A glutamate on a loop is the lone acidic residue in this binding site on the DUF2325 domain-containing protein from Fusobacteriaceae. Facing the site is a helical minibinder of 75 residues.

Target sequence: MIAIIGGIKGIEREYKNLMDEYNLRCRIYNKTCPSFQKKIKNCEACILFTNTVSHKLSLSCTKICKKNNIKLIRVHSSSLNKLKESLCEICKGCS

Starting binder: PPMGYAIRAMLAIHRGNEKRLMKLLDKLEKSAERKMKKGSRKQKEVIRYVKKIKKEKLSKKEMQKIMKKILKILQ

The two are predicted to dock like this:
């Protein structure tokens, strides 16, 4: 499961359809929630759309991913093209 | 498509989850056999690289280098 943090409201189905083309399950988080740390700890990677999230959500996600050795990709635009590009960035293996 | 399994395998290497990595590599190999052009150079290279990770005792960095090659072929 890959967590998508932020993004454009109204195109969540399109995000899920793109991830399904890669046979990847995803969950979309637009704000913190109870047990957010536990939910992120169990994901395989996080894609953080920095242009659509609060600084608090961004910092929380960043801290959790760093502590738990979870791959975090930061993207400044939330388009479907940018989501596809972020999956390719996982392919590059940024440590 | 094999791309999804390759992405997840890279993430399993990053996390250090060897058991999940081996399961994903099996799925990647089967997907490459089923979905890639049979007998193509790209298919043969992906399968060869997957078998190398499965059979050889490789470091995390060595496995990541091989997975980058697989992902580049699949792009």
């Amino acid at each position: 499961m890959i967590a998508i943090i932020g993004g454009i409201k109204g195109i969540e189905r399109e995000y899920k359809n793109l991830m399904d083309e890669y046979n990847l399950r995803c969950r979309i988080y637009n704000k913190t929630c109870p047990s957010f740390q536990k939910k992120i700890k169990n994901c395989e990677a996080c894609i953080l759309f920095t242009n659509t999230v609060s600084h608090k959500l961004s910092l929380s996600c960043t801290k959790i991913c760093k502590k738990n050795n979870i791959k975090l990709i930061r993207v400044h635009s939330s388009s479907l093209n940018k989501l596809k590009e972020s999956l390719c960035e996982i392919c590059k293996g940024c440590s | 498509p094999p791309m999804g399994y390759a992405i997840r395998a890279m993430l399993a290497i990053h996390r250090g989850n060897e058991k999940r990595l081996m399961k994903l590599l099996d799925k990647l190999e089967k997907s490459a056999e089923r979905k890639m052009k049979k007998g193509s150079r790209k298919q043969k290279e992906v399968i060869r690289y997957v078998k190398k990770i499965k059979k050889e005792k490789l470091s995390k960095k060595e496995m990541q280098k091989i997975m980058k090659k697989i992902l580049k072929i699949l792009q």

All structures and outcomes here are computed predictions, not measurements. Each round mutates the reference, meaning the best binder so far, and is judged against it.

## Round 1

In binder helix 1, Met3 rests on target Tyr22, and Leu11 on target Glu44, Ala45, Lys71 and Ile90. Does p.Met3Val + p.Leu11Glu reduce affinity?

Result: Yes, predicted affinity falls sharply, and no reliable pose emerges. Burying a carboxylate beside target Glu44 is probably costly, though Val3 may contribute.

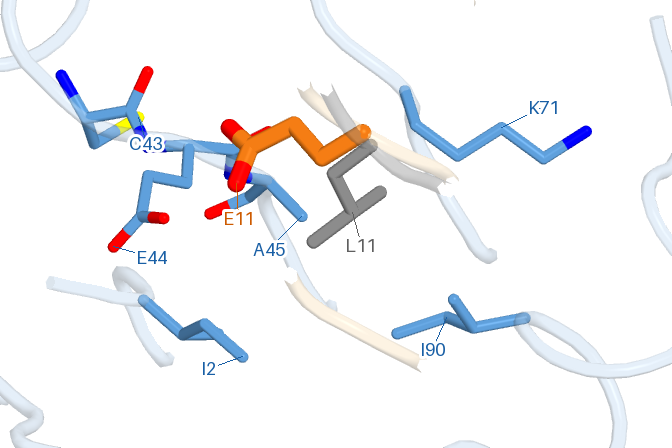
p.Leu11Glu laid onto the reference pose (old side chain gray, new orange), with target Glu44, Ala45, Lys71 and Ile90 in blue. In every panel, a dashed line is a polar contact in that particular model; the description keeps to bonds found in a majority of the models.

## Round 2

Binder Pro1 grazes target Glu21 and Tyr22, while Arg8, in helix 1, lies against target Leu24 and salt-bridges Glu44. Is p.Pro1Tyr + p.Arg8Asn likely to reinforce the interaction?

Result: No, it is predicted to be badly undermined. Placement is uncertain, but short, neutral asparagine cannot replace a salt bridge.

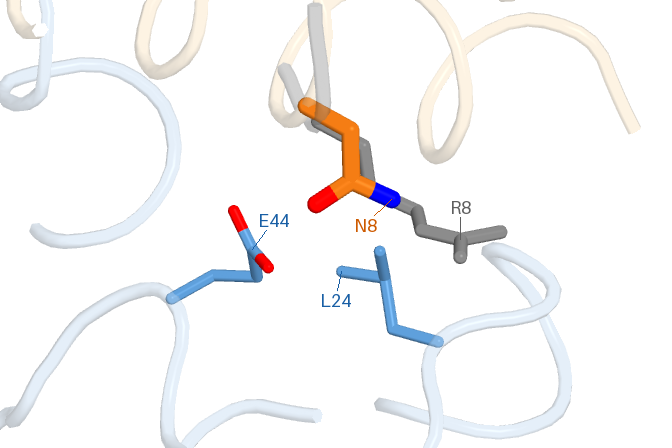
p.Arg8Asn beside target Leu24 and Glu44.

## Round 3

Binder Arg15, in helix 1, hydrogen-bonds to the target backbone at Lys41, Cys43 and Asn68. Binder Lys60 makes no lasting contact. Is p.Arg15Lys + p.Lys60Gln better, worse or the same for binding?

Result: About the same in prediction, so the reference stays. Lys15 only brushes target Cys43 and Asn69. Binder Leu71 leaves target Cys91, while Ile7 gains target Leu87, perhaps offsetting the losses.

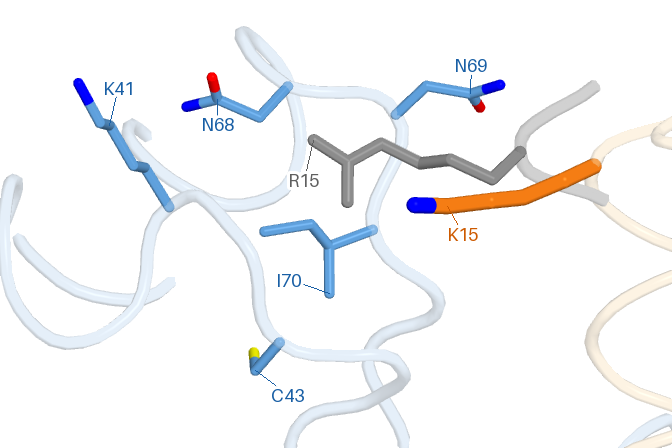
p.Arg15Lys near target Lys41, Cys43, Asn68 and Asn69.

## Round 4

Binder Arg8 pairs with target Glu44, and Leu11 sits by target Ala45 and Ile90. Should p.Arg8Lys + p.Leu11Thr be considered a gain-of-binding variant?

Result: No, it loses predicted binding and has no dependable pose. Charge is preserved, so arginine's shape, leucine's nonpolar bulk or both probably matter.

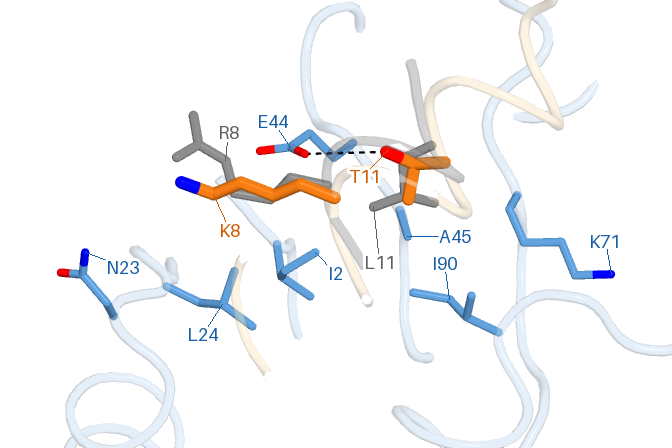
p.Arg8Lys + p.Leu11Thr with target Leu24, Glu44, Ala45 and Ile90.

## Round 5

Binder Arg8 meets target Leu24 and Glu44, and the terminal Gln75 skims target Cys88 and Cys91. How would p.Arg8Phe + p.Gln75Asp change the interaction?

Result: It is expected to weaken it greatly. The binder cannot be placed reliably, plausibly in part because phenylalanine offers target Glu44 no charged partner.

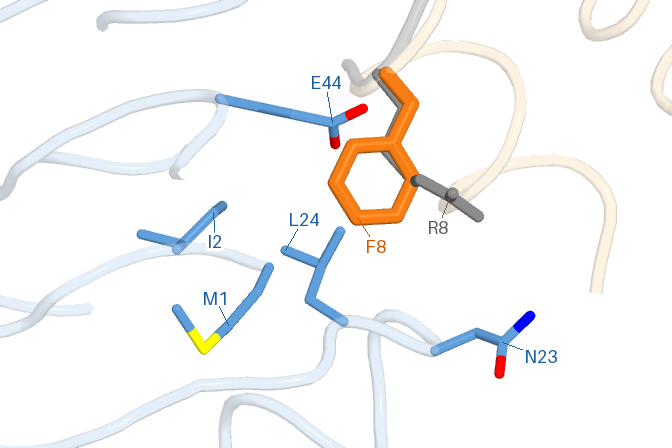
p.Arg8Phe near target Asn23, Leu24 and Glu44.

## Round 6

Binder Pro1 lightly touches target Glu21 and Tyr22, and Arg15 bonds to the target backbone. Does p.Pro1Ala + p.Arg15Leu help or hurt?

Result: It hurts predicted binding, leaving the pose unresolved. Unlike arginine or lysine, leucine has no side-chain donor for backbone carbonyls, which may explain the loss.

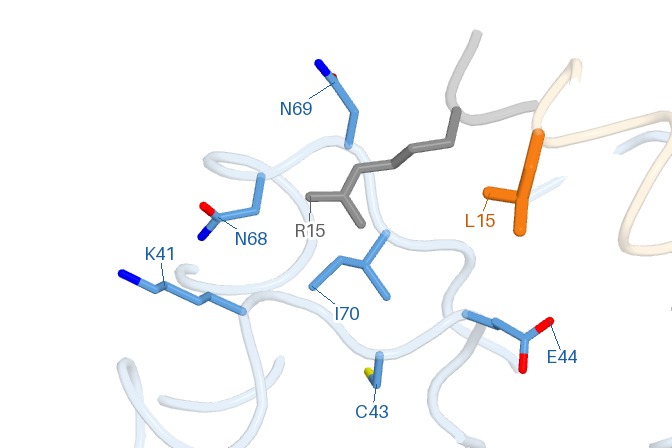
p.Arg15Leu among target Lys41, Cys43 and Asn68.

## Round 7

Binder Arg8 and Arg20, the latter in helix 2, both form salt bridges with target Glu44. Does p.Arg8His + p.Arg20Lys reduce affinity?

Result: Yes, computed affinity decreases, with no trustworthy pose. Histidine is shorter than arginine and mostly neutral, so it probably pairs poorly with the glutamate.

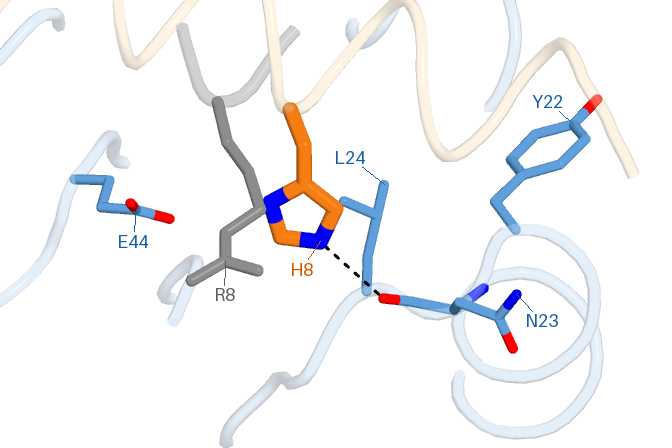
p.Arg8His beside target Tyr22, Leu24 and Glu44.

## Round 8

Binder Tyr5, in helix 1, grazes target Asn23, and Gln75 skims target Cys88 and Cys91. Is p.Tyr5Leu + p.Gln75Phe likely to reinforce the interaction?

Result: Yes, the modelled interaction is reinforced, and this becomes the reference. Phe75 packs against both cysteines, while Leu5 makes no stable contact. A ring covering these fairly nonpolar helix residues is a plausible cause, though neither mutation is tested alone.

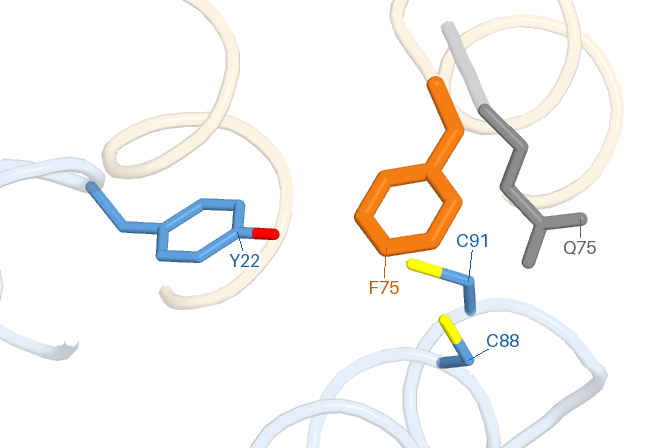
p.Gln75Phe with target Tyr22, Cys88 and Cys91.

## Round 9

Binder Arg20 now only brushes target Glu44, and Leu71, in helix 4, leans on target Cys91. Is p.Arg20Ala + p.Leu71Lys better, worse or the same?

Result: Worse for predicted binding. Ala20 loses touch, although binder Lys71 still meets target Cys91 and Pro1 gains target Tyr22. Placing charge against the cysteine, or removing it near the glutamate, could be responsible.

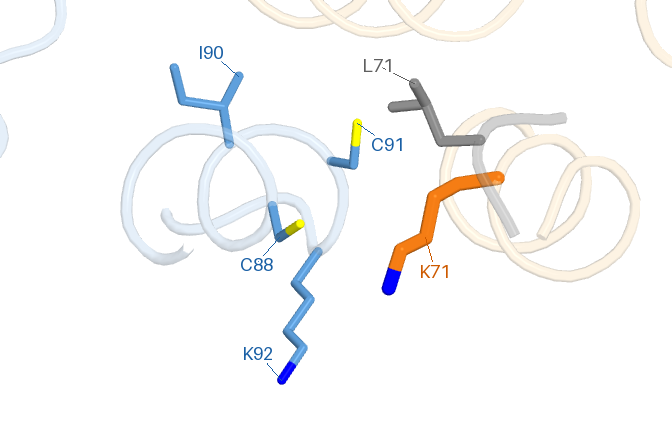
p.Leu71Lys near target Ile90, Cys91 and Lys92.

## Round 10

Binder His14, in helix 1, contacts target Asn69, Lys71 and Cys94, and binder Leu71 touches target Cys91. Should p.His14Asn + p.Leu71Pro be considered a gain-of-binding variant?

Result: No, it loses modelled binding. Asn14 disengages, and neighbouring Arg15 releases target Lys41, Cys43 and Ile70, though Pro1 gains target Tyr22. Pro71 keeps its contact but may distort helix 4, so either mutation could be at fault.

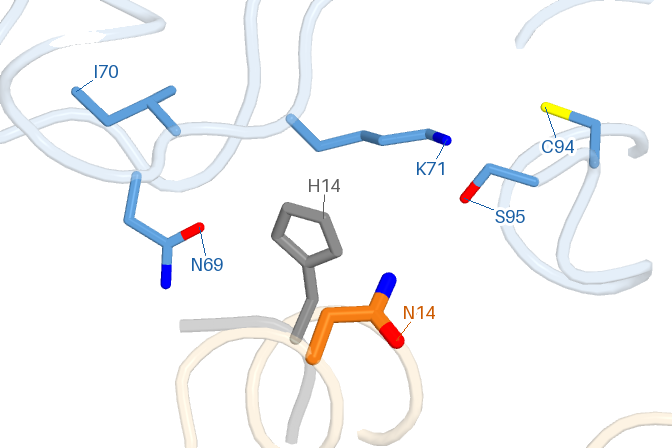
p.His14Asn beside target Asn69, Lys71 and Cys94.

## Round 11

Binder Pro1 now rests on target Asn23, and Leu71 on target Cys91. How would p.Pro1Met + p.Leu71Phe change the interaction?

Result: It is predicted to strengthen it, and both mutations carry forward. Phe71 covers target Cys91, while binder Met1 has no settled contact. Binder Ile7 gains target Leu87 as Phe75 leaves target Cys88. The broader ring may seat the binder better on this target helix.

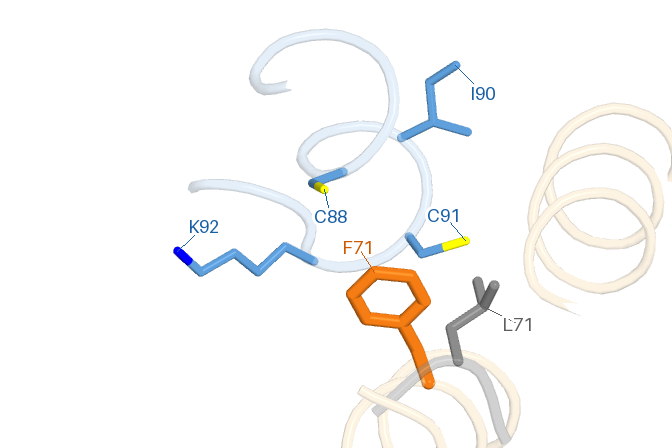
p.Leu71Phe with target Cys88, Ile90, Cys91 and Lys92.

## Round 12

Binder Leu11 nestles among target Glu44, Ala45, Lys71 and Ile90, and Phe71 covers target Cys91. Does p.Leu11Met + p.Phe71Leu help or hurt?

Result: It hurts predicted binding severely. Met11 keeps the same partners, binder Leu71 touches target Ile90 and Cys91, and Phe75 gains target Cys88 and Cys91, so contacts do not explain the drop. Since earlier references carry Leu71, a poorer fit at position 11 is suspected.

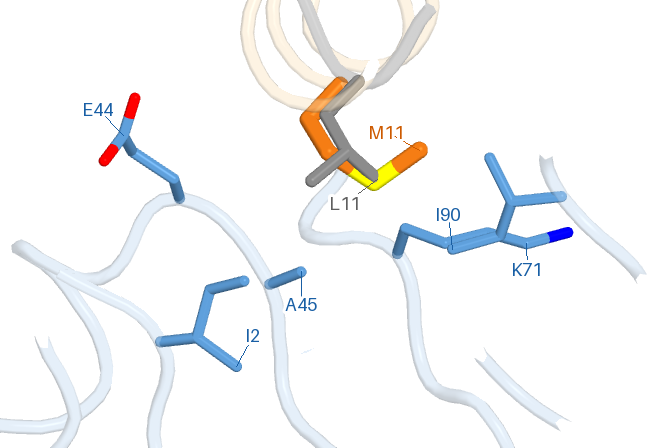
p.Leu11Met among target Glu44, Ala45, Lys71 and Ile90.

## Round 13

Binder Met10, in helix 1, lies on target Ile90 and Cys91, and Lys68, in helix 4, on target Lys92. Does p.Met10Gln + p.Lys68Gln reduce affinity?

Result: No, predicted affinity seems steady, and the reference stays. Gln10 and Gln68 still touch target Ile90 and Lys92 and hydrogen-bond to the target backbone at Cys91 and Lys92, respectively. These bonds may just repay the loss of nonpolar methionine.

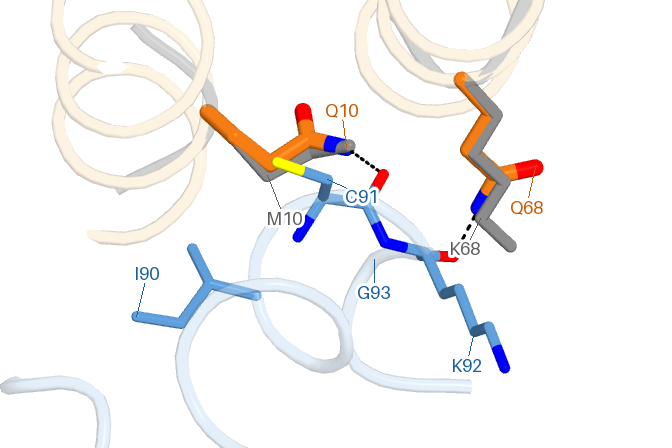
p.Met10Gln + p.Lys68Gln along target Ile90, Cys91 and Lys92.

## Round 14

In helix 1, binder Ile7 touches target Leu87, Ile90 and Cys91, sharing the last two with Met10. Is p.Ile7Met + p.Met10Asn likely to reinforce the interaction?

Result: No, it is predicted to stay much as it is, and neither mutation is kept. Met7 adds target Tyr22, while Asn10 trades packing for a hydrogen bond to the backbone of target Ile90. The effects may cancel.

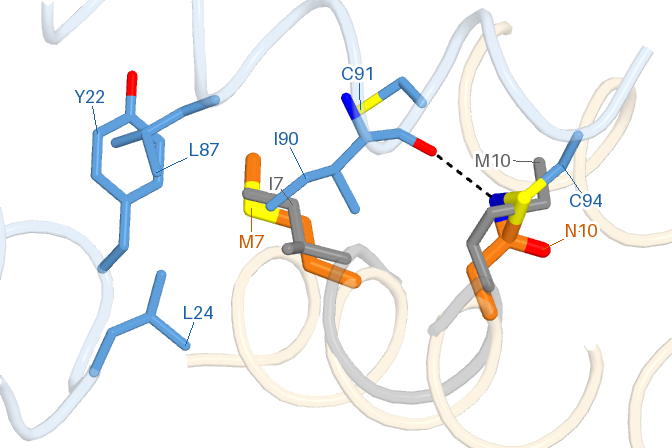
p.Ile7Met + p.Met10Asn with target Tyr22, Leu87, Ile90 and Cys91.

## Round 15

Binder Gly4, in helix 1, just reaches target Tyr22 and Leu24, and Leu11 sits by target Ala45 and Ile90. Is p.Gly4Ile + p.Leu11Tyr better, worse or the same?

Result: Far worse for computed binding, with no convincing pose. Both mutations add bulk to the contact face, which probably holds helix 1 off the target.

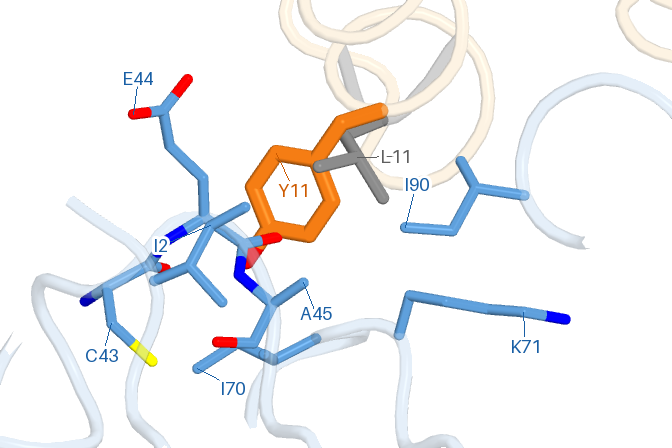
p.Leu11Tyr laid onto the reference pose, near target Glu44, Ala45, Lys71 and Ile90.

## Round 16

Binder Arg8 engages target Leu24 and Glu44, and Met10 covers target Ile90 and Cys91. Should p.Arg8Asn + p.Met10Ile be considered a gain-of-binding variant?

Result: No, it loses much of its predicted binding. Ile10 retains both partners and binder Pro2 gains target Asn23, but Asn8 merely grazes target Asn23, Leu24 and Glu44. The missing salt bridge is the likeliest cause.

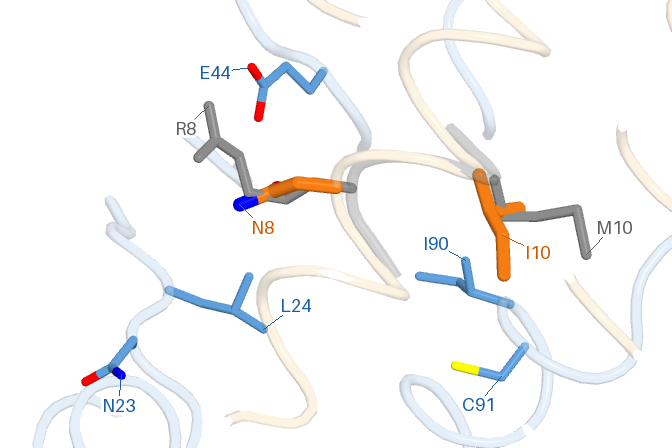
p.Arg8Asn + p.Met10Ile with target Leu24, Glu44, Ile90 and Cys91.

## Round 17

Binder His14 contacts target Asn69 and Lys71, and Arg15 bonds to the target backbone at Lys41, Cys43 and Asn68. How would p.His14Glu + p.Arg15Gln change the interaction?

Result: It is expected to weaken it. Glu14 salt-bridges target Lys71, but Gln15 bonds only to target Asn69, and binder Ile7 loses target Leu87. The new ion pair apparently cannot replace arginine's network.

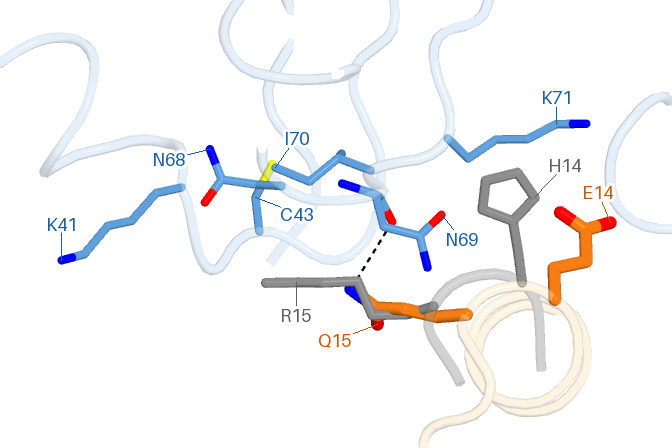
p.His14Glu + p.Arg15Gln near target Lys41, Cys43, Asn69 and Lys71.

## Round 18

Binder Arg8 touches target Leu24 and pairs with Glu44, while Phe71 covers target Cys91. Does p.Arg8Glu + p.Phe71Tyr help or hurt?

Result: It hurts modelled binding. Tyr71 adds target Lys92, and Glu8 keeps target Leu24 but brings negative charge close to Glu44. Repulsion probably outweighs the extra packing.

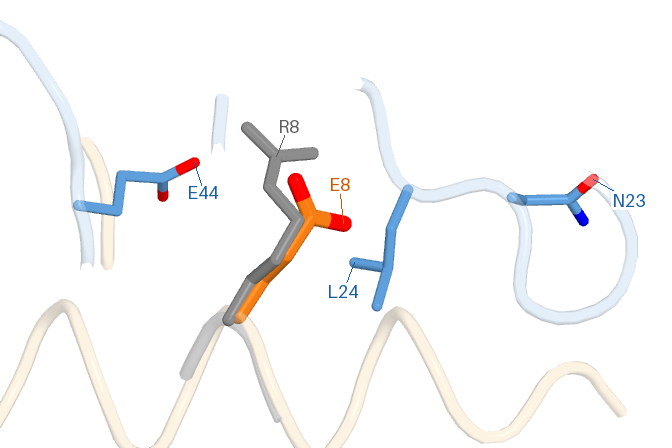
p.Arg8Glu beside target Asn23, Leu24 and Glu44.

## Round 19

Binder Ile7 meets target Leu87, Ile90 and Cys91, and Lys68 rests on target Lys92. Does p.Ile7Met + p.Lys68Gln reduce affinity?

Result: No, predicted affinity increases, making this the reference. Met7 adds target Tyr22, and Gln68 hydrogen-bonds to the backbone of target Lys92. Binder Met10 gains target Gly93, and Phe75 gains target Cys91. Neither mutation brings a gain when Met10 is also replaced (rounds 13 and 14), so they may need that methionine, or each other.

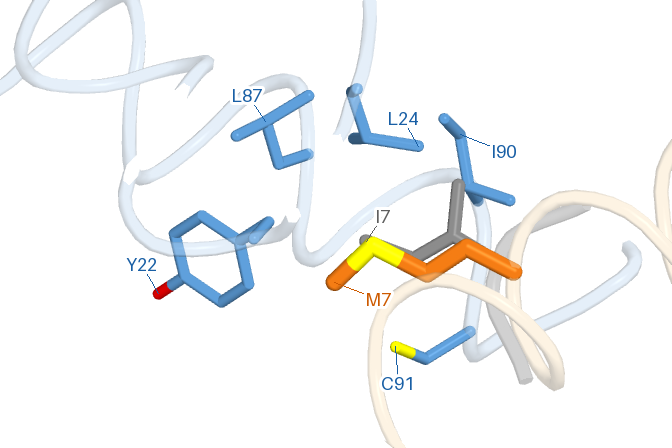
p.Ile7Met among target Tyr22, Leu87, Ile90 and Cys91.

## What the target wants

The best design comes from round 19 and is predicted to bind far better than the start, with a confidently modelled interface. It carries p.Pro1Met + p.Tyr5Leu + p.Ile7Met + p.Lys68Gln + p.Leu71Phe + p.Gln75Phe.

Final binder: MPMGLAMRAMLAIHRGNEKRLMKLLDKLEKSAERKMKKGSRKQKEVIRYVKKIKKEKLSKKEMQKIMQKIFKILF

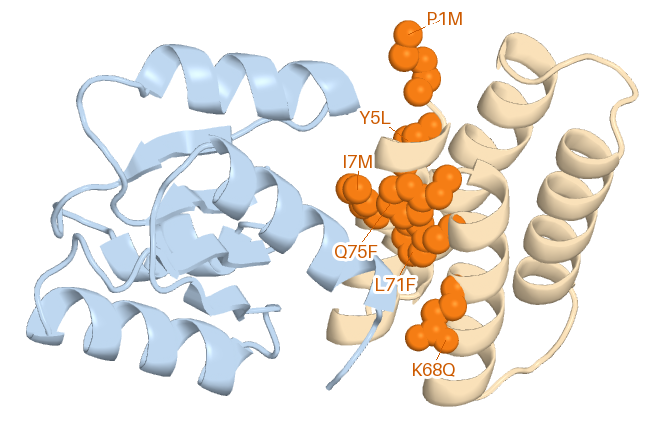
The final complex, with the target pale blue, the binder pale orange and side chains that differ from the start as orange spheres.

Because mutations come in pairs, preferences at single positions are inferred. On binder helix 1, the predictions favor Arg8 to pair with target Glu44 and Leu11 to fit beside target Ala45 and Ile90. They also favor His14 against target Lys71 and a long, positive donor at binder position 15 for the target backbone, with lysine tolerated in place of arginine.

Around target Tyr22 and the helix bearing Ile90 and Cys91, the predictions favor nonpolar cover: binder methionines at 3, 7 and 10, and phenylalanines at 71 and 75. Binder Gln68 adds a hydrogen bond to the target backbone.

The predictions disfavor replacing binder Arg8, even with lysine, altering the size or polarity of Leu11, putting leucine at 15, or placing lysine or proline at 71.